The target was a DUF488 family protein from Hyphomicrobiales.

Target sequence: MIVSLGRDLTAALLAPDDFKALSLRLDASWPAGLSDEDIRSGLSEWGSLEDLSHVWVPVQQLRRLGPQDANWLSRFDAMIERAAQYGWTRKQAAEVRMHIDPFSRK

Starting minibinder sequence: DDEEFRMVDRAMYRWFWLAYDYDDPEVKELDREMRRLSRIFMRLRRKRRRGELTEEDVRILRRVLRIARRLLRRLRRVIREIENQ

The two are predicted to dock like this:
């Protein structure tokens, strides 16, 4: 699944049934050639930038973007538990580490 | 060592998604091995962020990278066998 994030921080979850990927994509509303500082500032209310490839995001913020049926929510929660076993969660599993799609940083 | 950190990160990110949703005993065993390896790696990442990485830590990082690559090769072989059934 891919989180598509606009400059106004409007988010949509693309391909929500694809659990073989979880990445952030900055959509076309973002200016080309943004500096690291501009990206960090622009994302500050949505997540905490670890570096230009990784961001820490509230788990419930992601969960609310997906289908709200029991099967999907169970699969999403299992994915987060798996991430926790890798050390990719923090703040008592309230936040998860996401990869930022390199093509988003044009 | 910055390149080595990036290489392990890529390997573990690829592993996490590649091994997802396979209900196979060998895949699950390999995933347990990778989870242990990932915890070591995340400790090294924390030391790097604090500026506390030692020469011994770099040697451990190189061992982590070698093991992660070996596990990825085994996983790809197991997945090919599952998908060829």
């Amino acid at each position: 699944m891919i989180v598509s994030l606009g400059r106004d921080l409007t988010a949509a979850l693309l391909a929500p049934d694809d659990f073989k990927a979880l990445s952030l994509r900055l959509d076309a509303s973002w200016p080309a050639g943004l500096s690291d500082e501009d990206i960090r500032s622009g994302l500050s209310e949505w997540g905490s930038l670890e570096d230009l490839s990784h961001v820490w995001v509230p788990v419930q913020q992601l969960r609310r973007l997906g289908p709200q049926d029991a099967n999907w929510l169970s699969r999403f929660d299992a994915m987060i538990e798996r991430a926790a076993q890798y050390g990719w969660t923090r703040k008592q599993a309230a936040e998860v580490r996401m990869h930022i799609d390199p093509f988003s940083r044009k | 060592d910055d390149e080595e950190f990036r290489m392990v990160d890529r390997a573990m990110y690829r592993w996490f998604w590649l091994a997802y949703d396979y209900d196979d005993p060998e895949v699950k065993e390999l995933d347990r091995e990778m989870r242990r390896l990932s915890r070591i790696f995340m400790r090294l990442r924390r030391k790097r962020r604090r500026g506390e990485l030692t020469e011994e830590d770099v040697r451990i990082l190189r061992r982590v990278l070698r093991i992660a690559r070996r596990l990825l090769r085994r996983l790809r072989r197991v997945i090919r066998e599952i998908e060829n059934q």

All structures and binding effects described here were predicted, and none was measured.

Against the target, R to A at binder position 35 made for a far better predicted binder. In the second helix, arginine had hydrogen-bonded to target Q85 and rested against Q85 and Y86. Alanine gave up the bond but kept the packing, while binder S38 gained a hydrogen bond to target W88, and binder R39 and M42 settled against target Q85 and G87, respectively. Removing the long side chain may have let the helix sit more snugly. This became the running best.

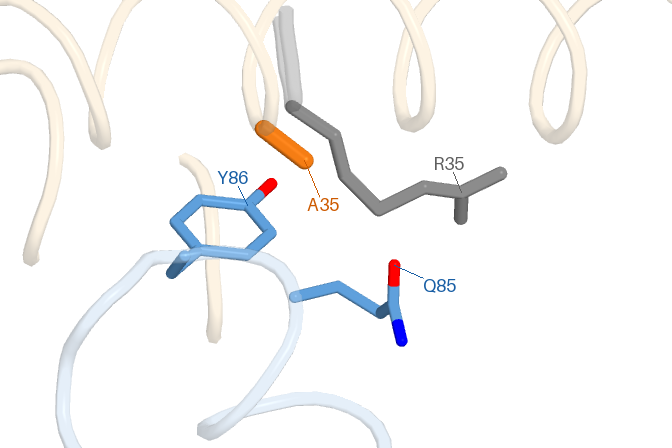
R to A at position 35, with the old side chain gray, the new one orange, and target Q85 and Y86 blue. Dashes in these pictures mark polar contacts in a single prediction; the text follows the consensus of the predictions, so the two can differ.

Let's talk about W to V at position 15 with R to Q at position 49. Together they helped predicted binding. In the first helix, valine gave up tryptophan's hydrogen bond and packing with target Y86; in the second, glutamine gave up a salt bridge to target E50. Both new residues only grazed the target, so the contacts did not explain the gain. Both substitutions were carried forward.

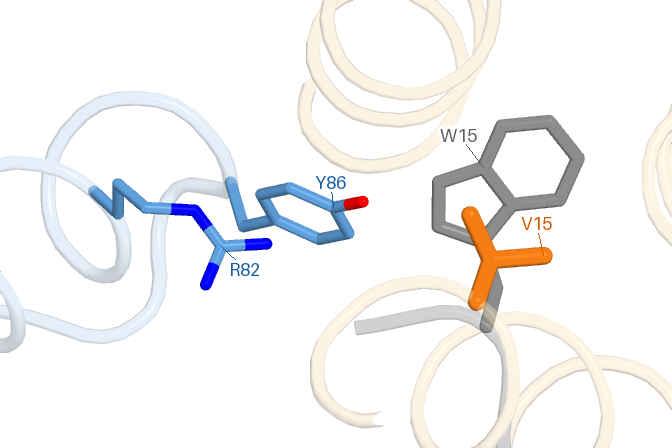
W to V at position 15, beside target R82 and Y86.

When the binder underwent D to S at position 21, its complex was predicted to form about as readily. This first-helix aspartate had made a salt bridge with target K20, which serine only brushed. The charge pair appeared dispensable, and the running best stood.

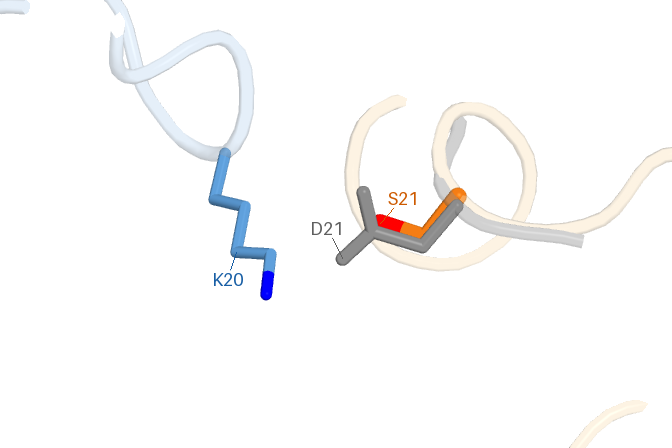
D to S at position 21, beside target K20.

The design with R to Y at position 45 was predicted to bind about as tightly as the running best and was not kept. Tyrosine replaced the second helix's salt bridges to target E50 and D51 with hydrogen bonds and removed a positive charge near target R97. Lost attraction and relieved repulsion may have balanced.

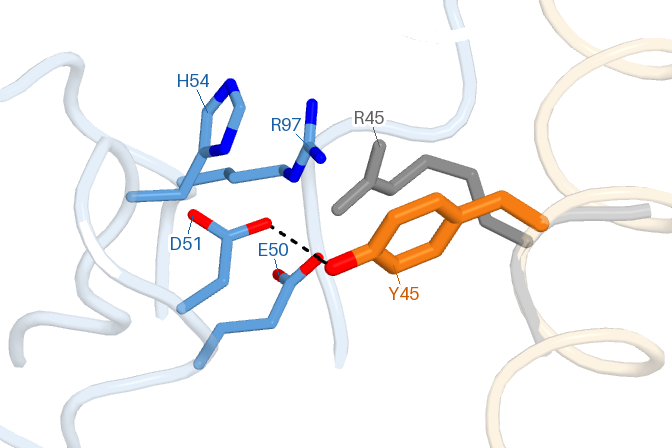
R to Y at position 45, with target E50, D51, H54 and R97.

Y to I at position 20 and S to F at position 38 together made for a far worse predicted binder. Binder Y20 had lain against target F19 and hydrogen-bonded to R75, while binder S38 had bonded to target W88 and the Y86 backbone. Neither new side chain could make such bonds, and phenylalanine may have been too bulky. The binder could not be placed reliably, however, and neither substitution could be blamed alone.

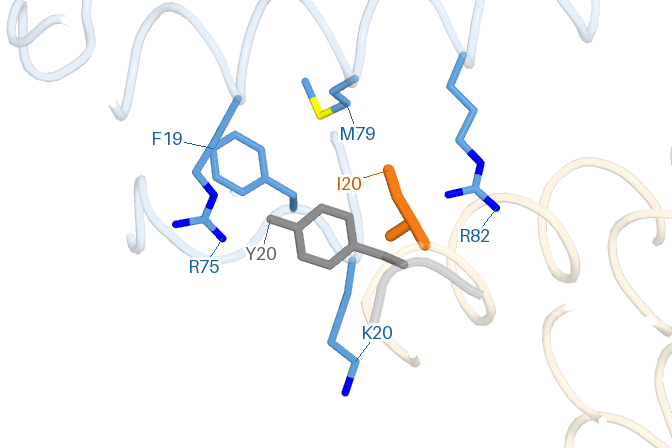
Y to I at position 20, with target F19, K20, R75, M79 and R82.

Let's turn to D to P at position 21. It left predicted binding essentially unchanged, and the running best stayed. Proline lost the salt bridge to target K20 and made no lasting contact, again suggesting that this position contributed little.

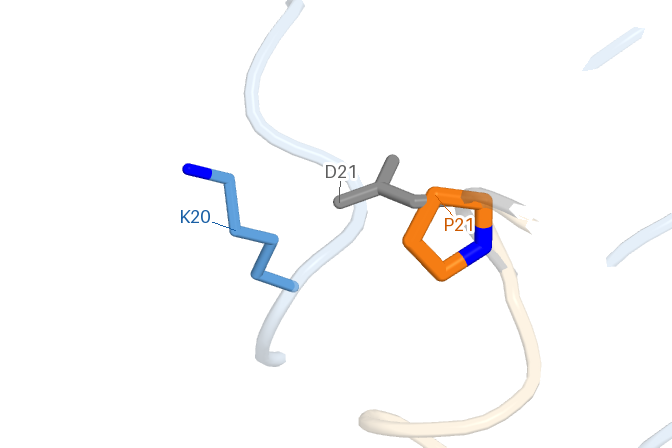
D to P at position 21, beside target K20.

With Y to Q at position 13 and A to I at position 35, the complex was expected to form far less readily. In the first helix, glutamine kept tyrosine's contact with target H99, touched W88 and hydrogen-bonded to H54. Isoleucine still lay against target Q85 and Y86. Elsewhere, binder Y20 and S38 lost their hydrogen bonds to target R75 and W88, respectively. Renewed bulk at position 35 may have unseated the helix, though losing the aromatic ring could also have mattered.

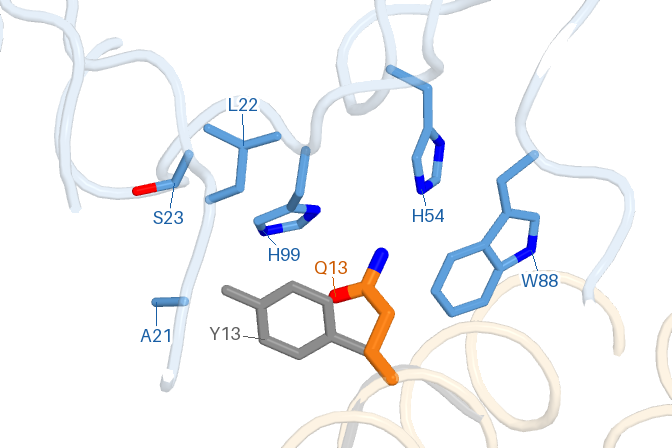
Y to Q at position 13, with target residues including L22, H54, W88 and H99.

The design with D to Y at position 21 and M to L at position 42 was modelled as binding far less tightly than the running best. Tyrosine traded the salt bridge for hydrogen bonds to target D18 and the F19 and K20 backbone. In the second helix, methionine had reached target G87, W88 and R97, whereas the shorter, branched leucine reached only G87. That lost packing was a plausible cause, but its effect was not isolated.

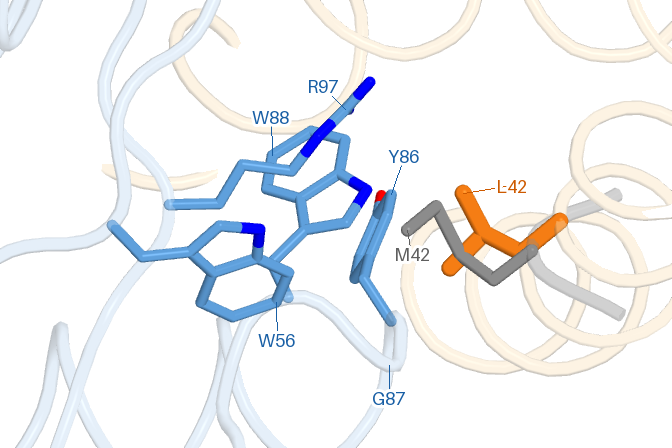
M to L at position 42, with target W56, Y86, G87, W88 and R97.

Against the target, F to W at position 16 made for a better predicted binder. This first-helix phenylalanine had nestled among target M79, R82, A83, Y86 and W88. Tryptophan kept those contacts, reached target L22 and hydrogen-bonded to the K20 backbone. Its larger ring and hydrogen-bond donor apparently suited the pocket, even though binder W17 lost its packing against target F19, L22 and M79. This design became the running best.

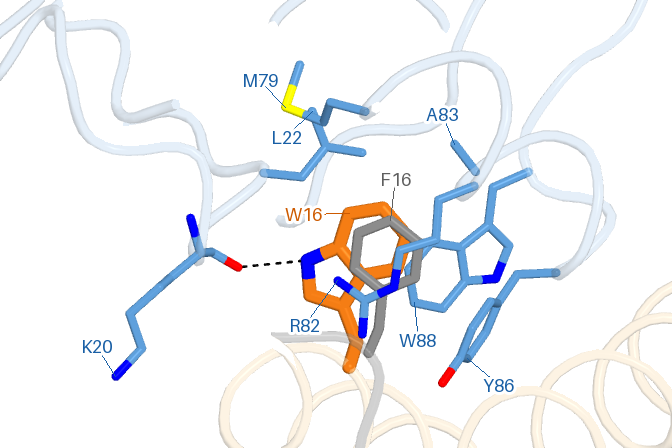
F to W at position 16, among target K20, L22, M79, R82, A83, Y86 and W88.

Consider A to S at position 35. It made little difference to predicted binding, so alanine stayed. Serine rested against target Q85 and Y86 just as alanine had, consistent with small size mattering more than polarity here.

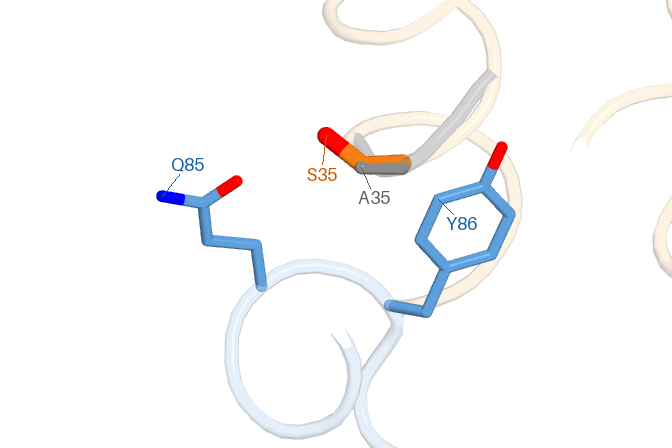
A to S at position 35, beside target Q85 and Y86.

When the binder underwent W to R at position 16 and W to E at position 17, its complex was predicted to form less readily. Arginine hydrogen-bonded to the backbone of target M79 instead of K20, lost packing against L22, M79 and A83, and brought a positive charge near target R82. Glutamate kept contact with target K20 but not A21. Poorer filling of the pocket and charge repulsion probably contributed.

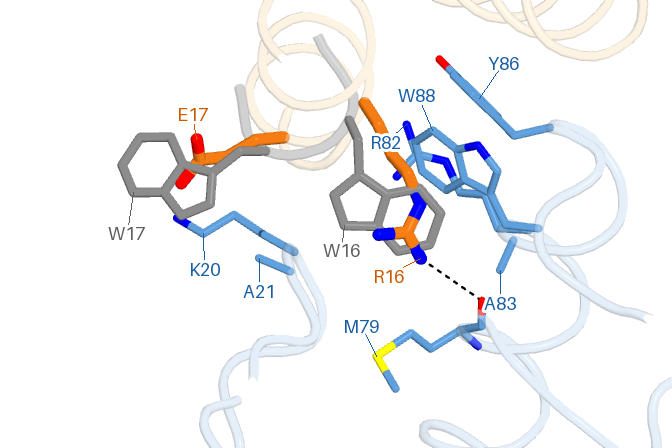
W to R at position 16 and W to E at position 17, with target residues including K20, A21, M79 and R82.

The design with D to L at position 9 and R to H at position 39 was computed to bind less tightly than the running best. In the first helix, leucine lost aspartate's salt bridge to target R97 and hardly reached H54. In the second, histidine kept arginine's bond to the target Q85 backbone and added backbone bonds to A84 and G87. Binder Y13 and W16 also lost contacts with target L22. The losses seemingly outweighed the new bonds.

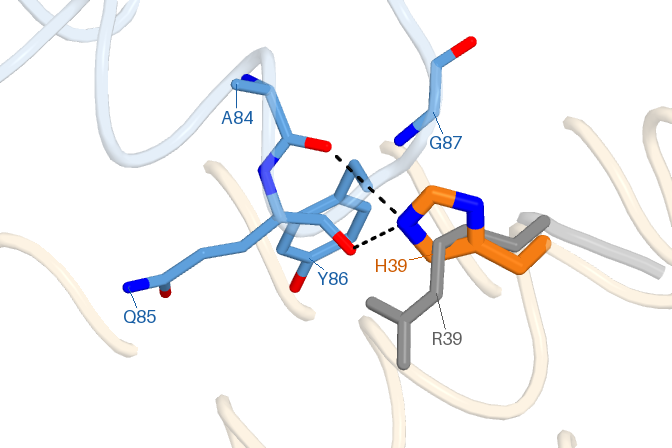
R to H at position 39, with target A84, Q85, Y86 and G87.

R to H at position 36 made for an essentially unchanged predicted binder and was not kept. Either side chain only skimmed target Q85 from the second helix, so there was probably little to gain or lose.

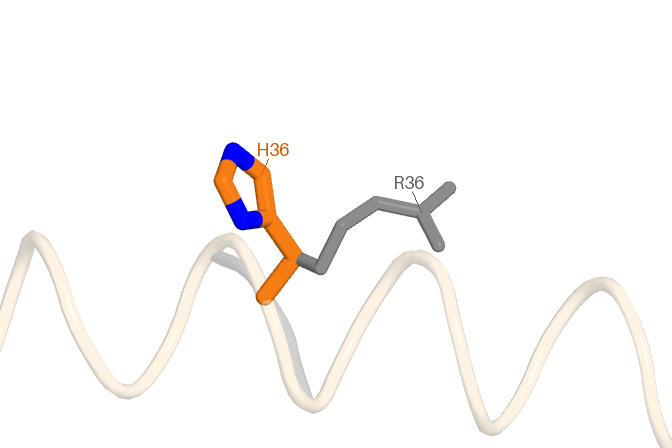
R to H at position 36, with no target residue near enough to be drawn.

Let's talk about D to N at position 9 with D to A at position 31. The pair hurt predicted binding severely. Binder D9 had formed a salt bridge with target R97. Binder D31, in the second helix, had formed one with target R82 and hydrogen-bonded to Y86. With both acids gone, no dependable bound arrangement emerged. Pairing with the target's arginines likely mattered, although each acid's share remained unknown.

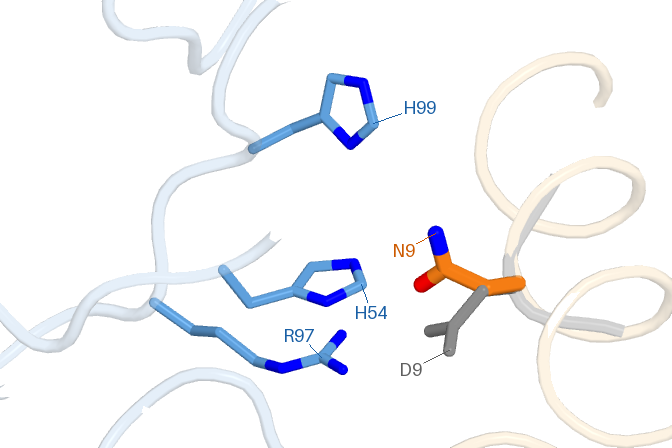
D to N at position 9, with the variant overlaid on the earlier design's pose near target H54, R97 and H99.

With R to E at position 45, the complex was expected to form about as readily, and the running best stood. Glutamate replaced the salt bridges to target E50 and D51 with a like charge beside them. Meanwhile, binder R48 paired with target D51, and binder Q49 hydrogen-bonded to target E50, perhaps compensating.

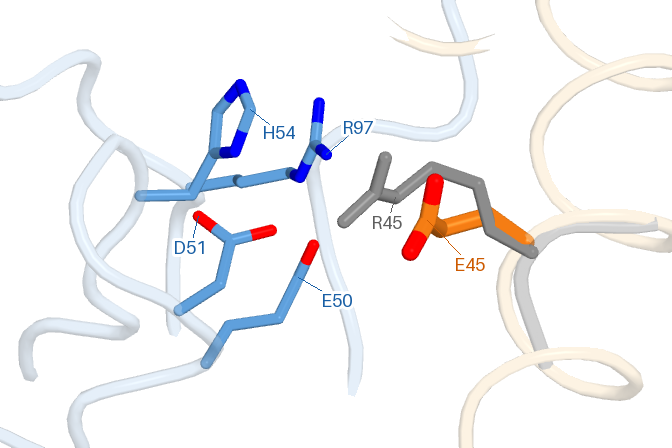
R to E at position 45, with target E50, D51, H54 and R97.

The design with R to L at position 45 was predicted to bind about as tightly as the running best and was not kept. Leucine lost the salt bridges and scarcely met target E50 and R97. As with tyrosine and glutamate here, binder D9 gained a hydrogen bond to target H54. Such varied chemistry with similar outcomes suggested a tolerant position.

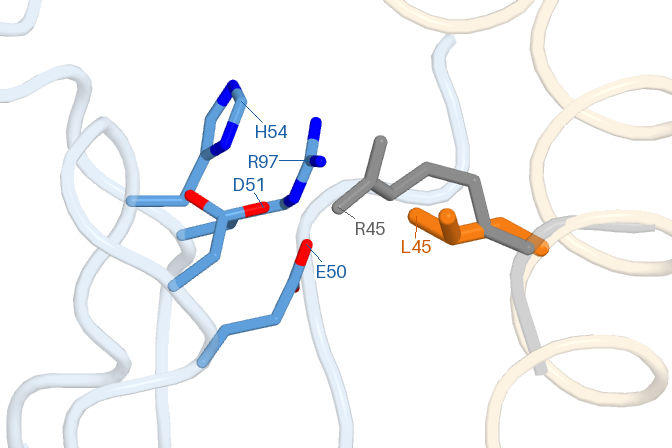
R to L at position 45, with target E50, D51, H54 and R97.

The best design overall combined R to A at position 35, W to V at position 15, R to Q at position 49 and F to W at position 16. It was predicted to bind far better than the start, with a confidently modelled interface.

Final sequence: DDEEFRMVDRAMYRVWWLAYDYDDPEVKELDREMARLSRIFMRLRRKRQRGELTEEDVRILRRVLRIARRLLRRLRRVIREIENQ

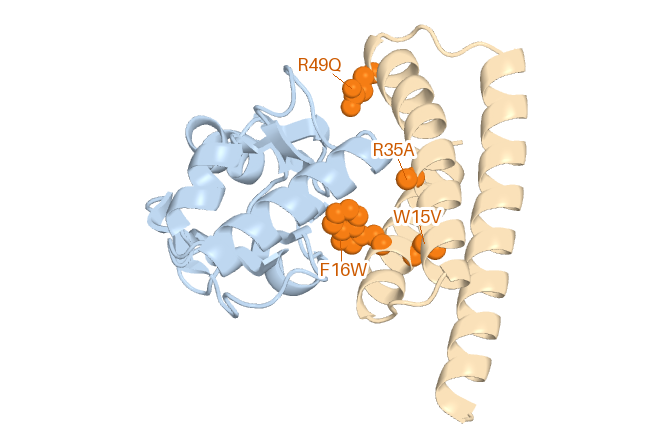
The final complex, with the target pale blue, the binder pale orange and side chains that differ from the start as orange spheres.

The predictions favored a large aromatic at binder position 16, with tryptophan ahead of phenylalanine, in the pocket around target M79, Y86 and W88. At binder position 35, they favored small alanine or serine against target Q85 and Y86.

Less certainly, because the evidence came from paired substitutions, they favored acids at binder positions 9 and 31 facing target R97 and R82, aromatics at binder positions 13, 17 and 20, a small hydrogen-bonding serine at 38, and a long, flexible methionine at 42. Valine at 15 and glutamine at 49 were favored together, while positions 21, 36 and 45 tolerated every substitution tried on its own.

The predictions argued against bulk at binder positions 35 and 38, positive charge at 16, and removing the acids at 9 and 31. They also cautioned against trading established packing or those salt bridges for extra hydrogen bonds elsewhere.